What an RNA-binding protein's helical face asks of a nanobody

What does a binder meet at this site? The most distinctive residue is a histidine, the only one here, held in a loop beside two helices. Around it the surface is mixed: isoleucine, leucine and alanine make greasy patches, lysines line one helix, and acidic residues mark the far side. The target is an RNA-binding protein from Candidatus Bathyarchaeota archaeon, and the binder is a nanobody, which grips with three variable loops.

The sequence of the target, possibly one domain of the protein, is: MRKTDRKSRGDLPTVRIGKRGITPSLIKEILKNLKKTGIVKVRILKTGFKDHTAEEIAMNIAEATDSNVTKMIGHTFTLRKAKR

The nanobody that serves as the starting design is: QVQLQESGGGLVQAGGSLRLSCAASGRTGDIIRMGWYRQAPGKERELVATIDILGGTRYADSVRGRFTIARDNAKNTVYLQMNSLNPEDTAVYYCNAITISDPGILIESYWGQGTQVTVSS

Structure prediction before any mutation:
Amino acid sequence: MRKTDRKSRGDLPTVRIGKRGITPSLIKEILKNLKKTGIVKVRILKTGFKDHTAEEIAMNIAEATDSNVTKMIGHTFTLRKAKR
Amino acid sequence: QVQLQESGGGLVQAGGSLRLSCAASGRTGDIIRMGWYRQAPGKERELVATIDILGGTRYADSVRGRFTIARDNAKNTVYLQMNSLNPEDTAVYYCNAITISDPGILIESYWGQGTQVTVSS
Repeated sequence: MRKTDRKSRGDLPTVRIGKRGITPSLIKEILKNLKKTGIVKVRILKTGFKDHTAEEIAMNIAEATDSNVTKMIGHTFTLRKAKR
Repeated sequence: QVQLQESGGGLVQAGGSLRLSCAASGRTGDIIRMGWYRQAPGKERELVATIDILGGTRYADSVRGRFTIARDNAKNTVYLQMNSLNPEDTAVYYCNAITISDPGILIESYWGQGTQVTVSS
């Protein structure tokens, strides 16, 4: 099974935040993964912090994508589609 | 920054329809989600409908099947078509926009002034 199969054990789609920070295209990519699999892992590259904490970034992206942060380890966090 | 202007509210009889509009101006290229919330007297503001930059929509259970949110990207305007209205839909309806902040690391939330919808029996 390849990374496009959401049933993969631990093979979550991963989106990276680089030096451009949070952009409309980044948000589109996260939303695309949330729609497809309901869950997405996000990694903050060293240049992606821009003087903000990983927690601040995670909470802002969760709000932007109407999702919840369900796991946070180091510079990586996991978003899950909000249930309503 | 973004300014939001709602219109289309008013008085309507139960079973009727209204269409709300929310026009966004300013730095609209930074908008990543728009939506409608409402607040009835004595109640907390609640989500009604949202639409994201991929066109994905979400609705409160109480309005699903009766309300439709749509966006005209060329006009930076979102609409809420409200059908089969009942007195419980009476509220002030607020437009909301979520934007990416400049320099693009945090988000900001903007609200319109609200428009009254009153549904009489």

How should the account be read? Residues are numbered sequentially along each chain, not by an antibody scheme. All structures and binding effects here are computed, and however plausible they look, they remain predictions, not measurements. Each variant is compared with the reference, meaning the best design so far, and replaces it only if it is predicted to do better.

What happens when p.Ile105Ser puts a small polar side chain in place of a large greasy one in the nanobody's third loop? The variant is more likely to bind than the starting design, by the model, and becomes the reference. Ile105 lies against the target's Lys50, His52 and Ile57, whereas Ser105 makes only slight contact with Ile22 and His52. Elsewhere, the nanobody's Arg33 now forms a salt bridge with the target's Asp66, and the backbone of Gly104 hydrogen-bonds to His52. A plausible inference is that bulk is not needed at position 105, so a small residue can sit there while its neighbours settle.

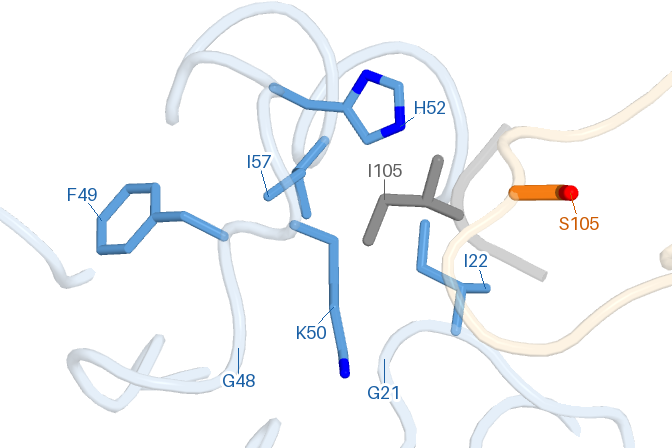
Close-up of p.Ile105Ser near the target's Gly21, Ile22, Gly48, Phe49, Lys50, His52 and Ile57, with the old side chain gray, the new one orange and the target's residues blue. Dashes in these pictures mark polar contacts in a single prediction; the text follows the consensus of the predictions, so the two can differ.

Does removing a charge from the first loop, with p.Asp30Gly, alter the prediction? By the model, this variant is about as likely to bind as the reference, which stays in place. Neither Asp30 nor Gly30 has a steady contact with the target, which fits the flat result. Small shifts occur at a distance: the nanobody's Ile100 moves from the target's Ile27 towards Pro24, and its Arg64 lets go of Arg84.

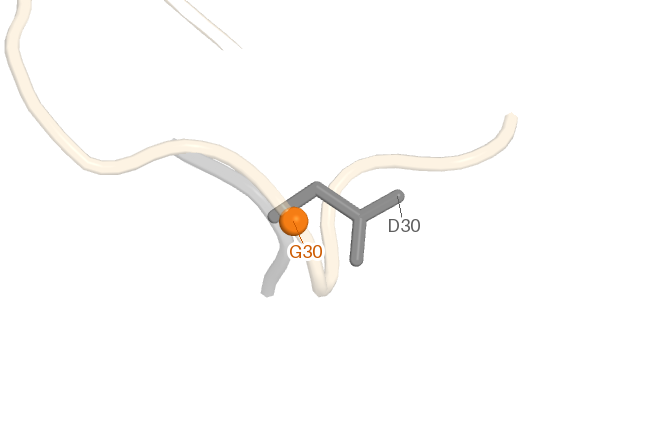
Close-up of p.Asp30Gly, where no target residue is close enough to be drawn.

How does p.Leu106Lys, which trades a greasy side chain for a charged one in the third loop, compare? It is far less likely to bind, by the model, so the reference keeps Leu106. That leucine nestles against the target's His52 and Asn60, but Lys106 finds no steady partner. The disturbance spreads: Ile32 leaves Pro24, Arg33 loses its salt bridge with Asp66, and the backbone of Ile107 no longer hydrogen-bonds to Asn60. New contacts from Ser105 to Ile22 and from Ile100 to Pro24 do not make up for this. The likely reason is that a charged side chain is poorly suited to a spot where a greasy one was partly buried.

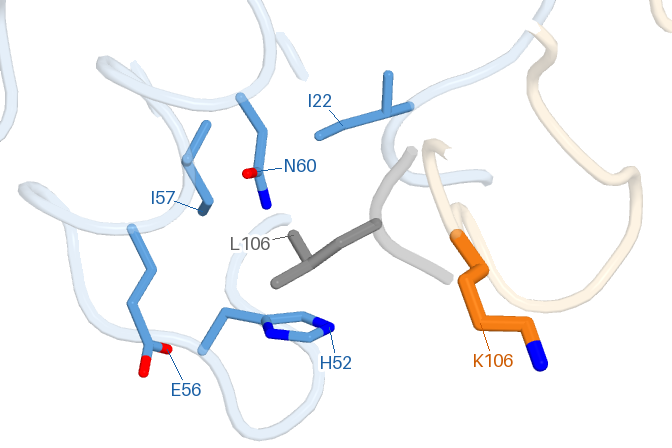
Close-up of p.Leu106Lys near the target's Ile22, His52, Glu56, Ile57 and Asn60.

What does the model make of p.Leu54Ile+p.Arg58Met+p.Tyr59Arg+p.Ile107Glu, with three swaps in the second loop region and one in the third? This variant is far less likely to bind, by the model, and is set aside. In the reference, Leu54 lies along the target's Lys28, Leu31 and Lys32; Arg58 pairs with Asp66 and also rests on Ala82 and Arg84; Tyr59 grazes Arg84; and Ile107 sits among Asn60 and Glu63. The model cannot settle on a position for the variant, so its new contacts cannot be read. One possible strain is Glu107, which brings a negative charge near the target's Glu63, but the swaps come together and none can be singled out.

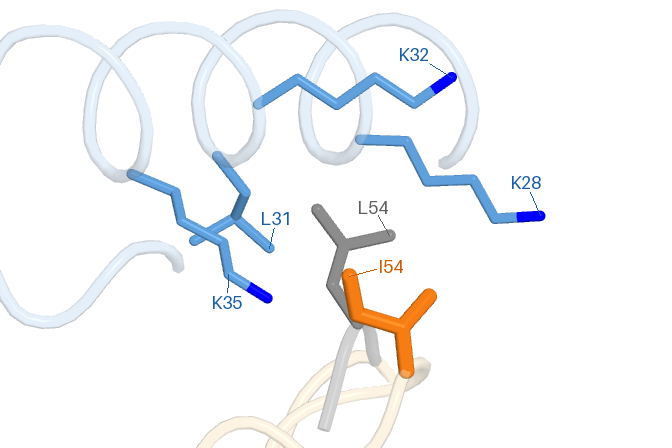
Close-up of p.Leu54Ile, with the variant laid onto the earlier design's pose, near the target's Lys28, Leu31, Lys32 and Lys35.

And p.Asp52Gly+p.Ile100Leu+p.Gly104Trp+p.Leu106Ala, which changes one residue in the second loop and three in the third? Again the variant is far less likely to bind, by the model, and the reference stands. Before the swaps, Asp52 touches the target's Leu31, Ile100 lies against Ile22, Thr23 and Ile27, Gly104 offers a backbone hydrogen bond to His52, and Leu106 covers His52 and Asn60. Afterwards the model gives no dependable placement. The bulk of Trp104 and the lost bulk at Ala106 may both matter, yet nothing here separates them from the other swaps.

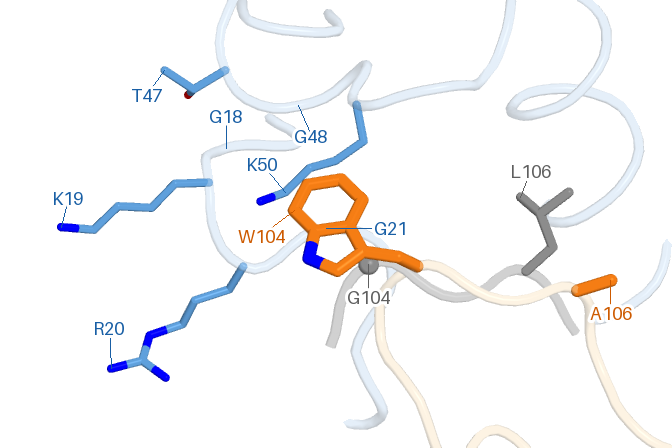
Close-up of p.Gly104Trp and p.Leu106Ala near the target's Gly18, Lys19, Arg20, Gly21, Thr47, Gly48 and Lys50.

What if all three loops change together, through p.Arg33Ser+p.Leu54Glu+p.Arg58Tyr+p.Ser105Thr? By the model, binding becomes far less likely, and none of these swaps is kept. The reference uses Arg33 and Arg58 to pair with the target's Asp66, and Arg33 also hydrogen-bonds to the backbone of Glu63. Leu54 covers Lys28, Leu31 and Lys32, while Ser105 hardly makes contact. Once more no trustworthy placement emerges, so the new contacts stay unknown. Losing both positive charges that face Asp66 is a reasonable suspect, though not an isolated one.

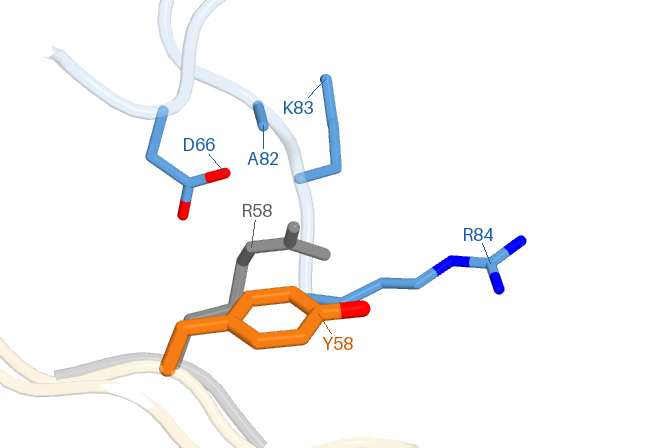
Close-up of p.Arg58Tyr, with the variant laid onto the earlier design's pose, near the target's Asp66, Ala82, Lys83 and Arg84.

Does position 105 need any side chain at all, as p.Ser105Gly asks? The model sees no real difference in the likelihood of binding, and the reference keeps Ser105. Serine lightly meets the target's Ile22 and His52; glycine lightly meets Ile22 alone. This suggests that serine's hydroxyl group contributes little here and that being small is enough.

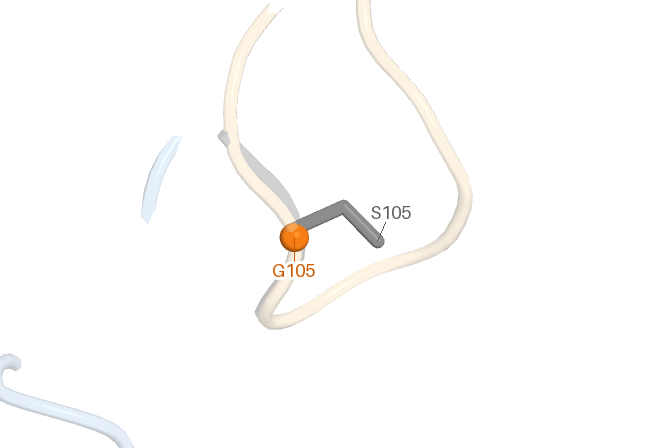
Close-up of p.Ser105Gly, where no target residue is close enough to be drawn.

How does p.Ile98Leu, a swap between two greasy side chains of equal size in the third loop, fare? This variant is more likely to bind, by the model, and becomes the new reference, carrying Leu98 alongside Ser105. Ile98 only brushes the target's Glu63 and Ala64, while Leu98 rests firmly on Ala64. Nearby, Ile100 reaches Pro24, Leu106 reaches Ile57 and Ile107 reaches Ile22. There are losses too, as Ile32 leaves Ala64 and Arg64 gives up a hydrogen bond to the backbone of Arg84. The inference is that leucine's different shape lets it meet the greasy surface more fully.

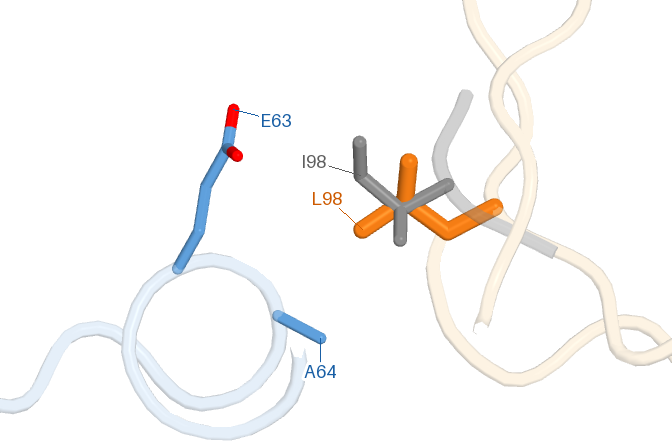
Close-up of p.Ile98Leu near the target's Glu63 and Ala64.

Is the charge on the second loop's aspartate important, or will p.Asp52Asn do as well? The variant is less likely to bind, by the model, so Asp52 remains in the reference. Both side chains touch the target's Leu31, and that contact therefore explains nothing. Ile107 does lose its hold on Ile27 and Ile61, while Ile32 gains Ala64 and Leu98 gains Glu63. A cautious inference is that a negative charge helps opposite a helix rich in lysines, even though Asp52 forms no salt bridge.

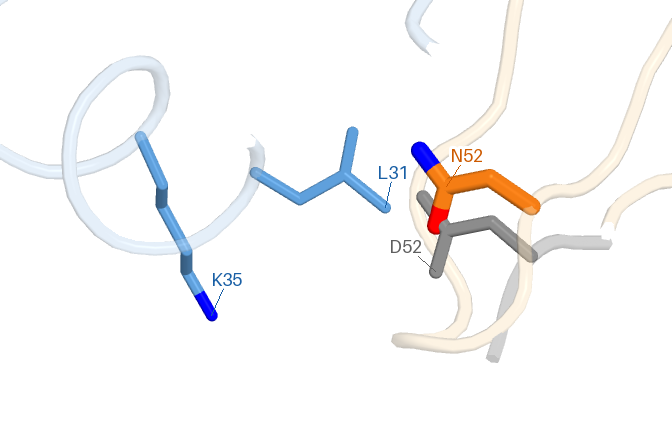
Close-up of p.Asp52Asn near the target's Leu31 and Lys35.

What does p.Ile32Met do, with one greasy side chain replacing another in the first loop? It leaves the likelihood of binding about where it was, by the model, and the reference is unchanged. Ile32 and Met32 both lie against the target's Pro24 and Ile27. Since the new side chain is greasy as well, it plausibly does the same job.

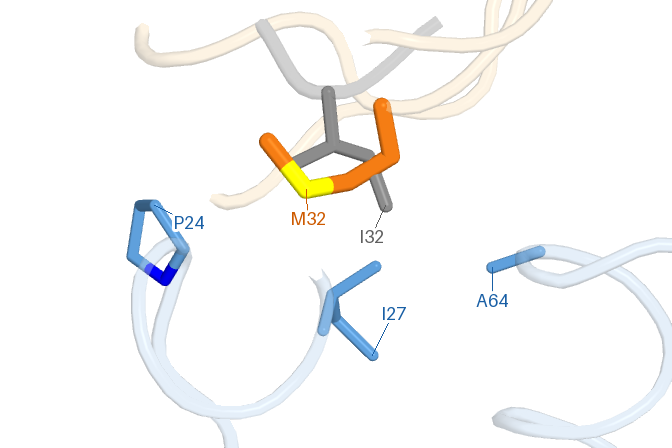
Close-up of p.Ile32Met near the target's Pro24, Ile27 and Ala64.

What comes of p.Arg33Lys+p.Leu54Ile+p.Gly56Glu+p.Ile100Ala, which touches all three loops? Taken together, these swaps make the variant more likely to bind, by the model, and all of them pass into the reference. Lys33 keeps the salt bridge with the target's Asp66 but moves its other hydrogen bond from the backbone of Glu63 to that of Ala64. Ile54 holds the surface Leu54 held, and adds Lys35. Glu56 forms a salt bridge with Lys35, where Gly56 had no steady contact. Ala100, though smaller, still meets Ile22, Thr23 and Pro24. The new pairing of opposite charges is an attractive explanation, but the gain belongs to the group and cannot be assigned to one swap.

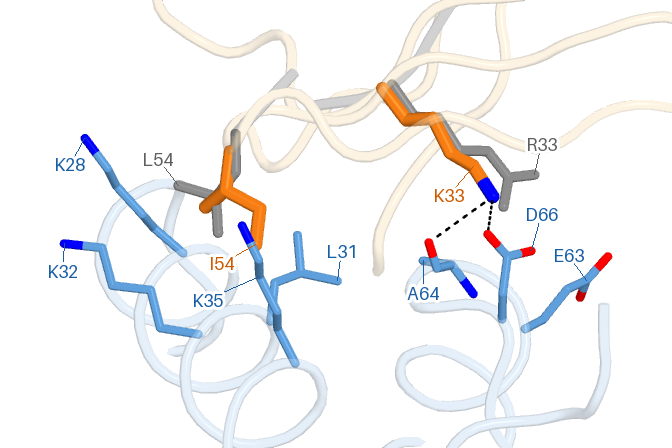
Close-up of p.Leu54Ile and p.Arg33Lys near the target's Lys28, Leu31, Lys32, Lys35, Glu63, Ala64 and Asp66.

Can a shorter acid serve in the second loop, as in p.Glu56Asp? By the model, it is as likely to bind as the reference, which retains Glu56. Asp56 keeps the salt bridge with the target's Lys35, and Ile53 picks up Pro24. The shared negative charge probably accounts for the similar result.

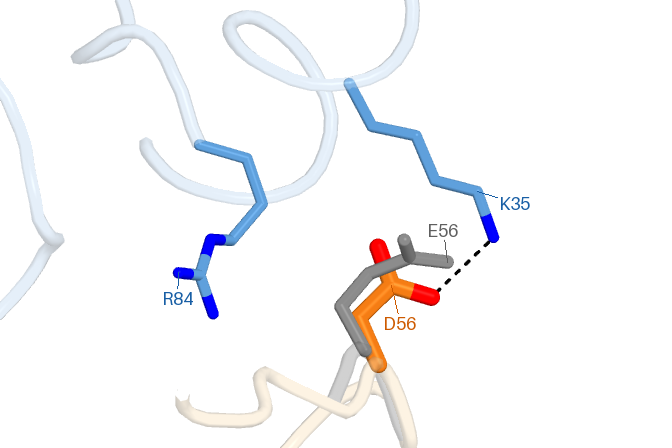
Close-up of p.Glu56Asp near the target's Lys35 and Arg84.

How does the third loop respond to p.Ile107Gln, polar in place of greasy? This variant is less likely to bind, by the model, and the reference holds on to Ile107. The isoleucine sits among the target's Ile22, Ile27, Asn60, Ile61 and Ala64, while its backbone hydrogen-bonds to Asn60. Gln107 instead uses its side chain to hydrogen-bond to the backbone of Asn60, and keeps company with that residue only. A new hydrogen bond thus appears to be poor payment for lost greasy contact.

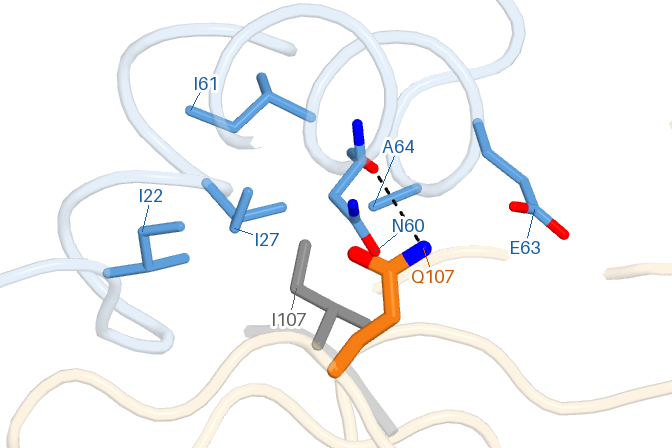
Close-up of p.Ile107Gln near the target's Ile22, Ile27, Asn60, Ile61, Glu63 and Ala64.

What if the second loop region gives up a positive charge for an aromatic ring, through p.Arg58Phe? The prediction barely moves: the variant is about as likely to bind, by the model, and Arg58 stays in the reference. Arg58 has a salt bridge with the target's Asp66, while Phe58 lies against Arg84. Lys33 still pairs with Asp66, which may be why losing one partner costs so little.

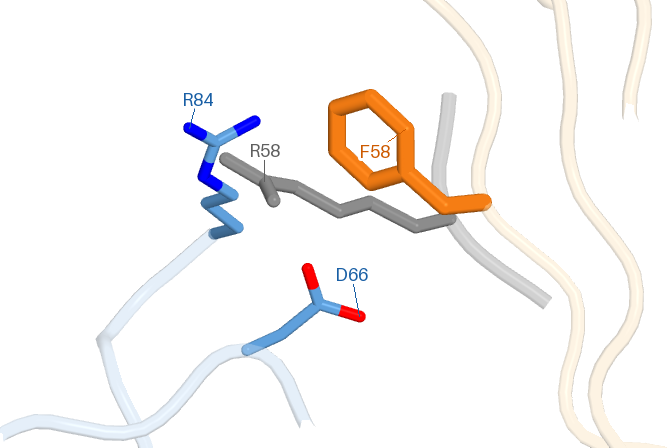
Close-up of p.Arg58Phe near the target's Asp66 and Arg84.

Does it matter which positive residue the first loop carries, as p.Lys33Arg tests? Not noticeably: by the model, the two are equally likely to bind, and the reference keeps Lys33. Arg33 hydrogen-bonds to the backbone of the target's Glu63 instead of Ala64, and its salt bridge with Asp66 is no longer seen. Arg58 still faces Asp66, so that charge is probably not left unanswered.

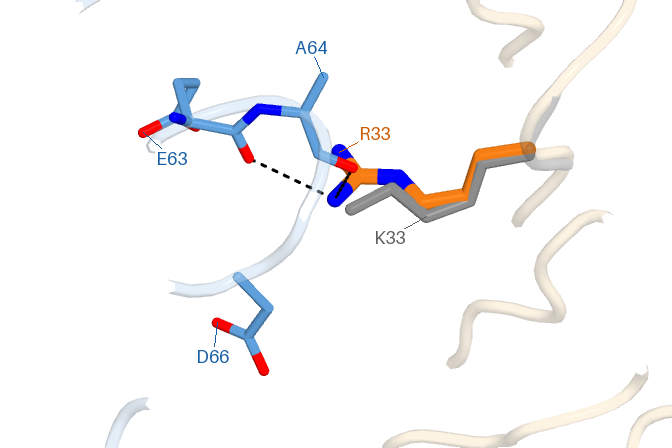
Close-up of p.Lys33Arg near the target's Glu63, Ala64 and Asp66.

What does a larger polar side chain bring to the first loop in p.Gly29Asn? The variant is no more and no less likely to bind, by the model, and Gly29 stays. Both residues merely skim the target's Pro24. Farther off, the nanobody's Asp102 gains a salt bridge with Arg20 and a contact with Thr23, while Gly104 loses its backbone hydrogen bond to His52. These changes may offset each other.

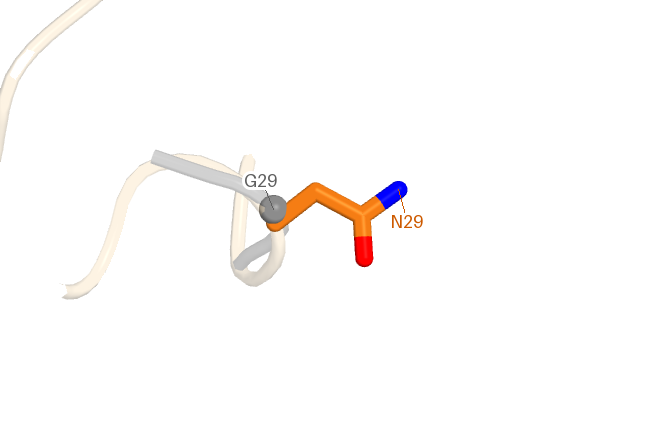
Close-up of p.Gly29Asn, where no target residue is close enough to be drawn.

And how does p.Leu106Met, greasy for greasy in the third loop, compare with the reference? It is about equally likely to bind, by the model, so Leu106 is retained. Met106 still covers the target's His52 and Asn60, exchanging Ile57 for Glu56. Asp102 again pairs with Arg20, while Gly104 loses its hydrogen bond to His52 and Ala100 leaves Ile22. Keeping a large greasy side chain is the likely reason that little changes.

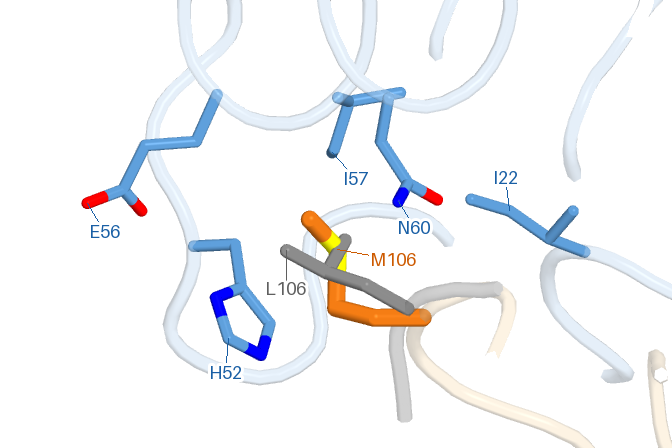
Close-up of p.Leu106Met near the target's Ile22, His52, Glu56, Ile57 and Asn60.

Which design stands at the end? It is the reference carrying p.Arg33Lys+p.Leu54Ile+p.Gly56Glu+p.Ile98Leu+p.Ile100Ala+p.Ile105Ser, which is far more likely to bind than the starting design, by the model, and is placed on the target with confidence.

The sequence of this best design is: QVQLQESGGGLVQAGGSLRLSCAASGRTGDIIKMGWYRQAPGKERELVATIDIIGETRYADSVRGRFTIARDNAKNTVYLQMNSLNPEDTAVYYCNALTASDPGSLIESYWGQGTQVTVSS

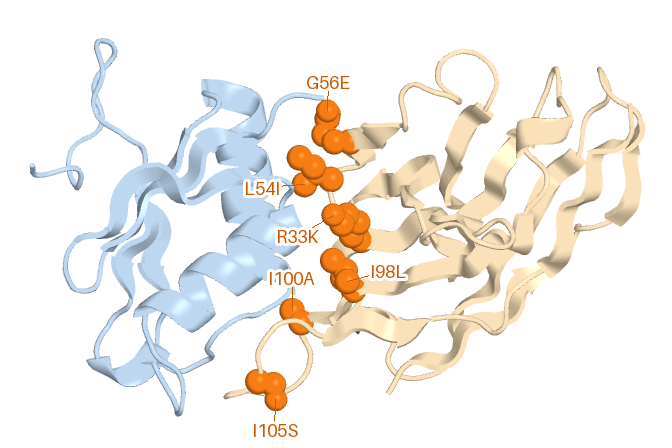
The whole final complex, with the target pale blue, the binder pale orange and the side chains that differ from the start shown as orange spheres.

What, then, does this target want from a binder? The predictions favor a greasy core in the third loop. Position 107 suits isoleucine, set among the target's Ile22, Ile27, Ile61 and Ala64; glutamine there is predicted to be worse. Position 106 wants a large greasy side chain, leucine or methionine, over His52 and Asn60, and lysine is strongly disfavored. Leucine is preferred to isoleucine at 98, against Ala64. Position 105 asks only for something small, serine or glycine. In the first loop, isoleucine and methionine serve equally at 32, beside Pro24 and Ile27.

Where does charge help? Towards the target's Asp66, a positive residue at 33 is favored, and lysine and arginine look interchangeable. Arginine at 58 can also pair with Asp66, but phenylalanine is tolerated. Towards the lysine-lined helix, aspartate is better than asparagine at 52, and an acid at 56, glutamate or aspartate, can pair with Lys35. The value of that acid is less certain, because it arrived with other swaps, as did isoleucine at 54 and alanine at 100.

What should be avoided? Above all, the predictions warn against a charge at 106 and a polar side chain at 107. The variants that failed as groups advise caution about changing several contact residues at once, but do not show which swap is to blame. Positions 29 and 30, at the rim, appear to matter little.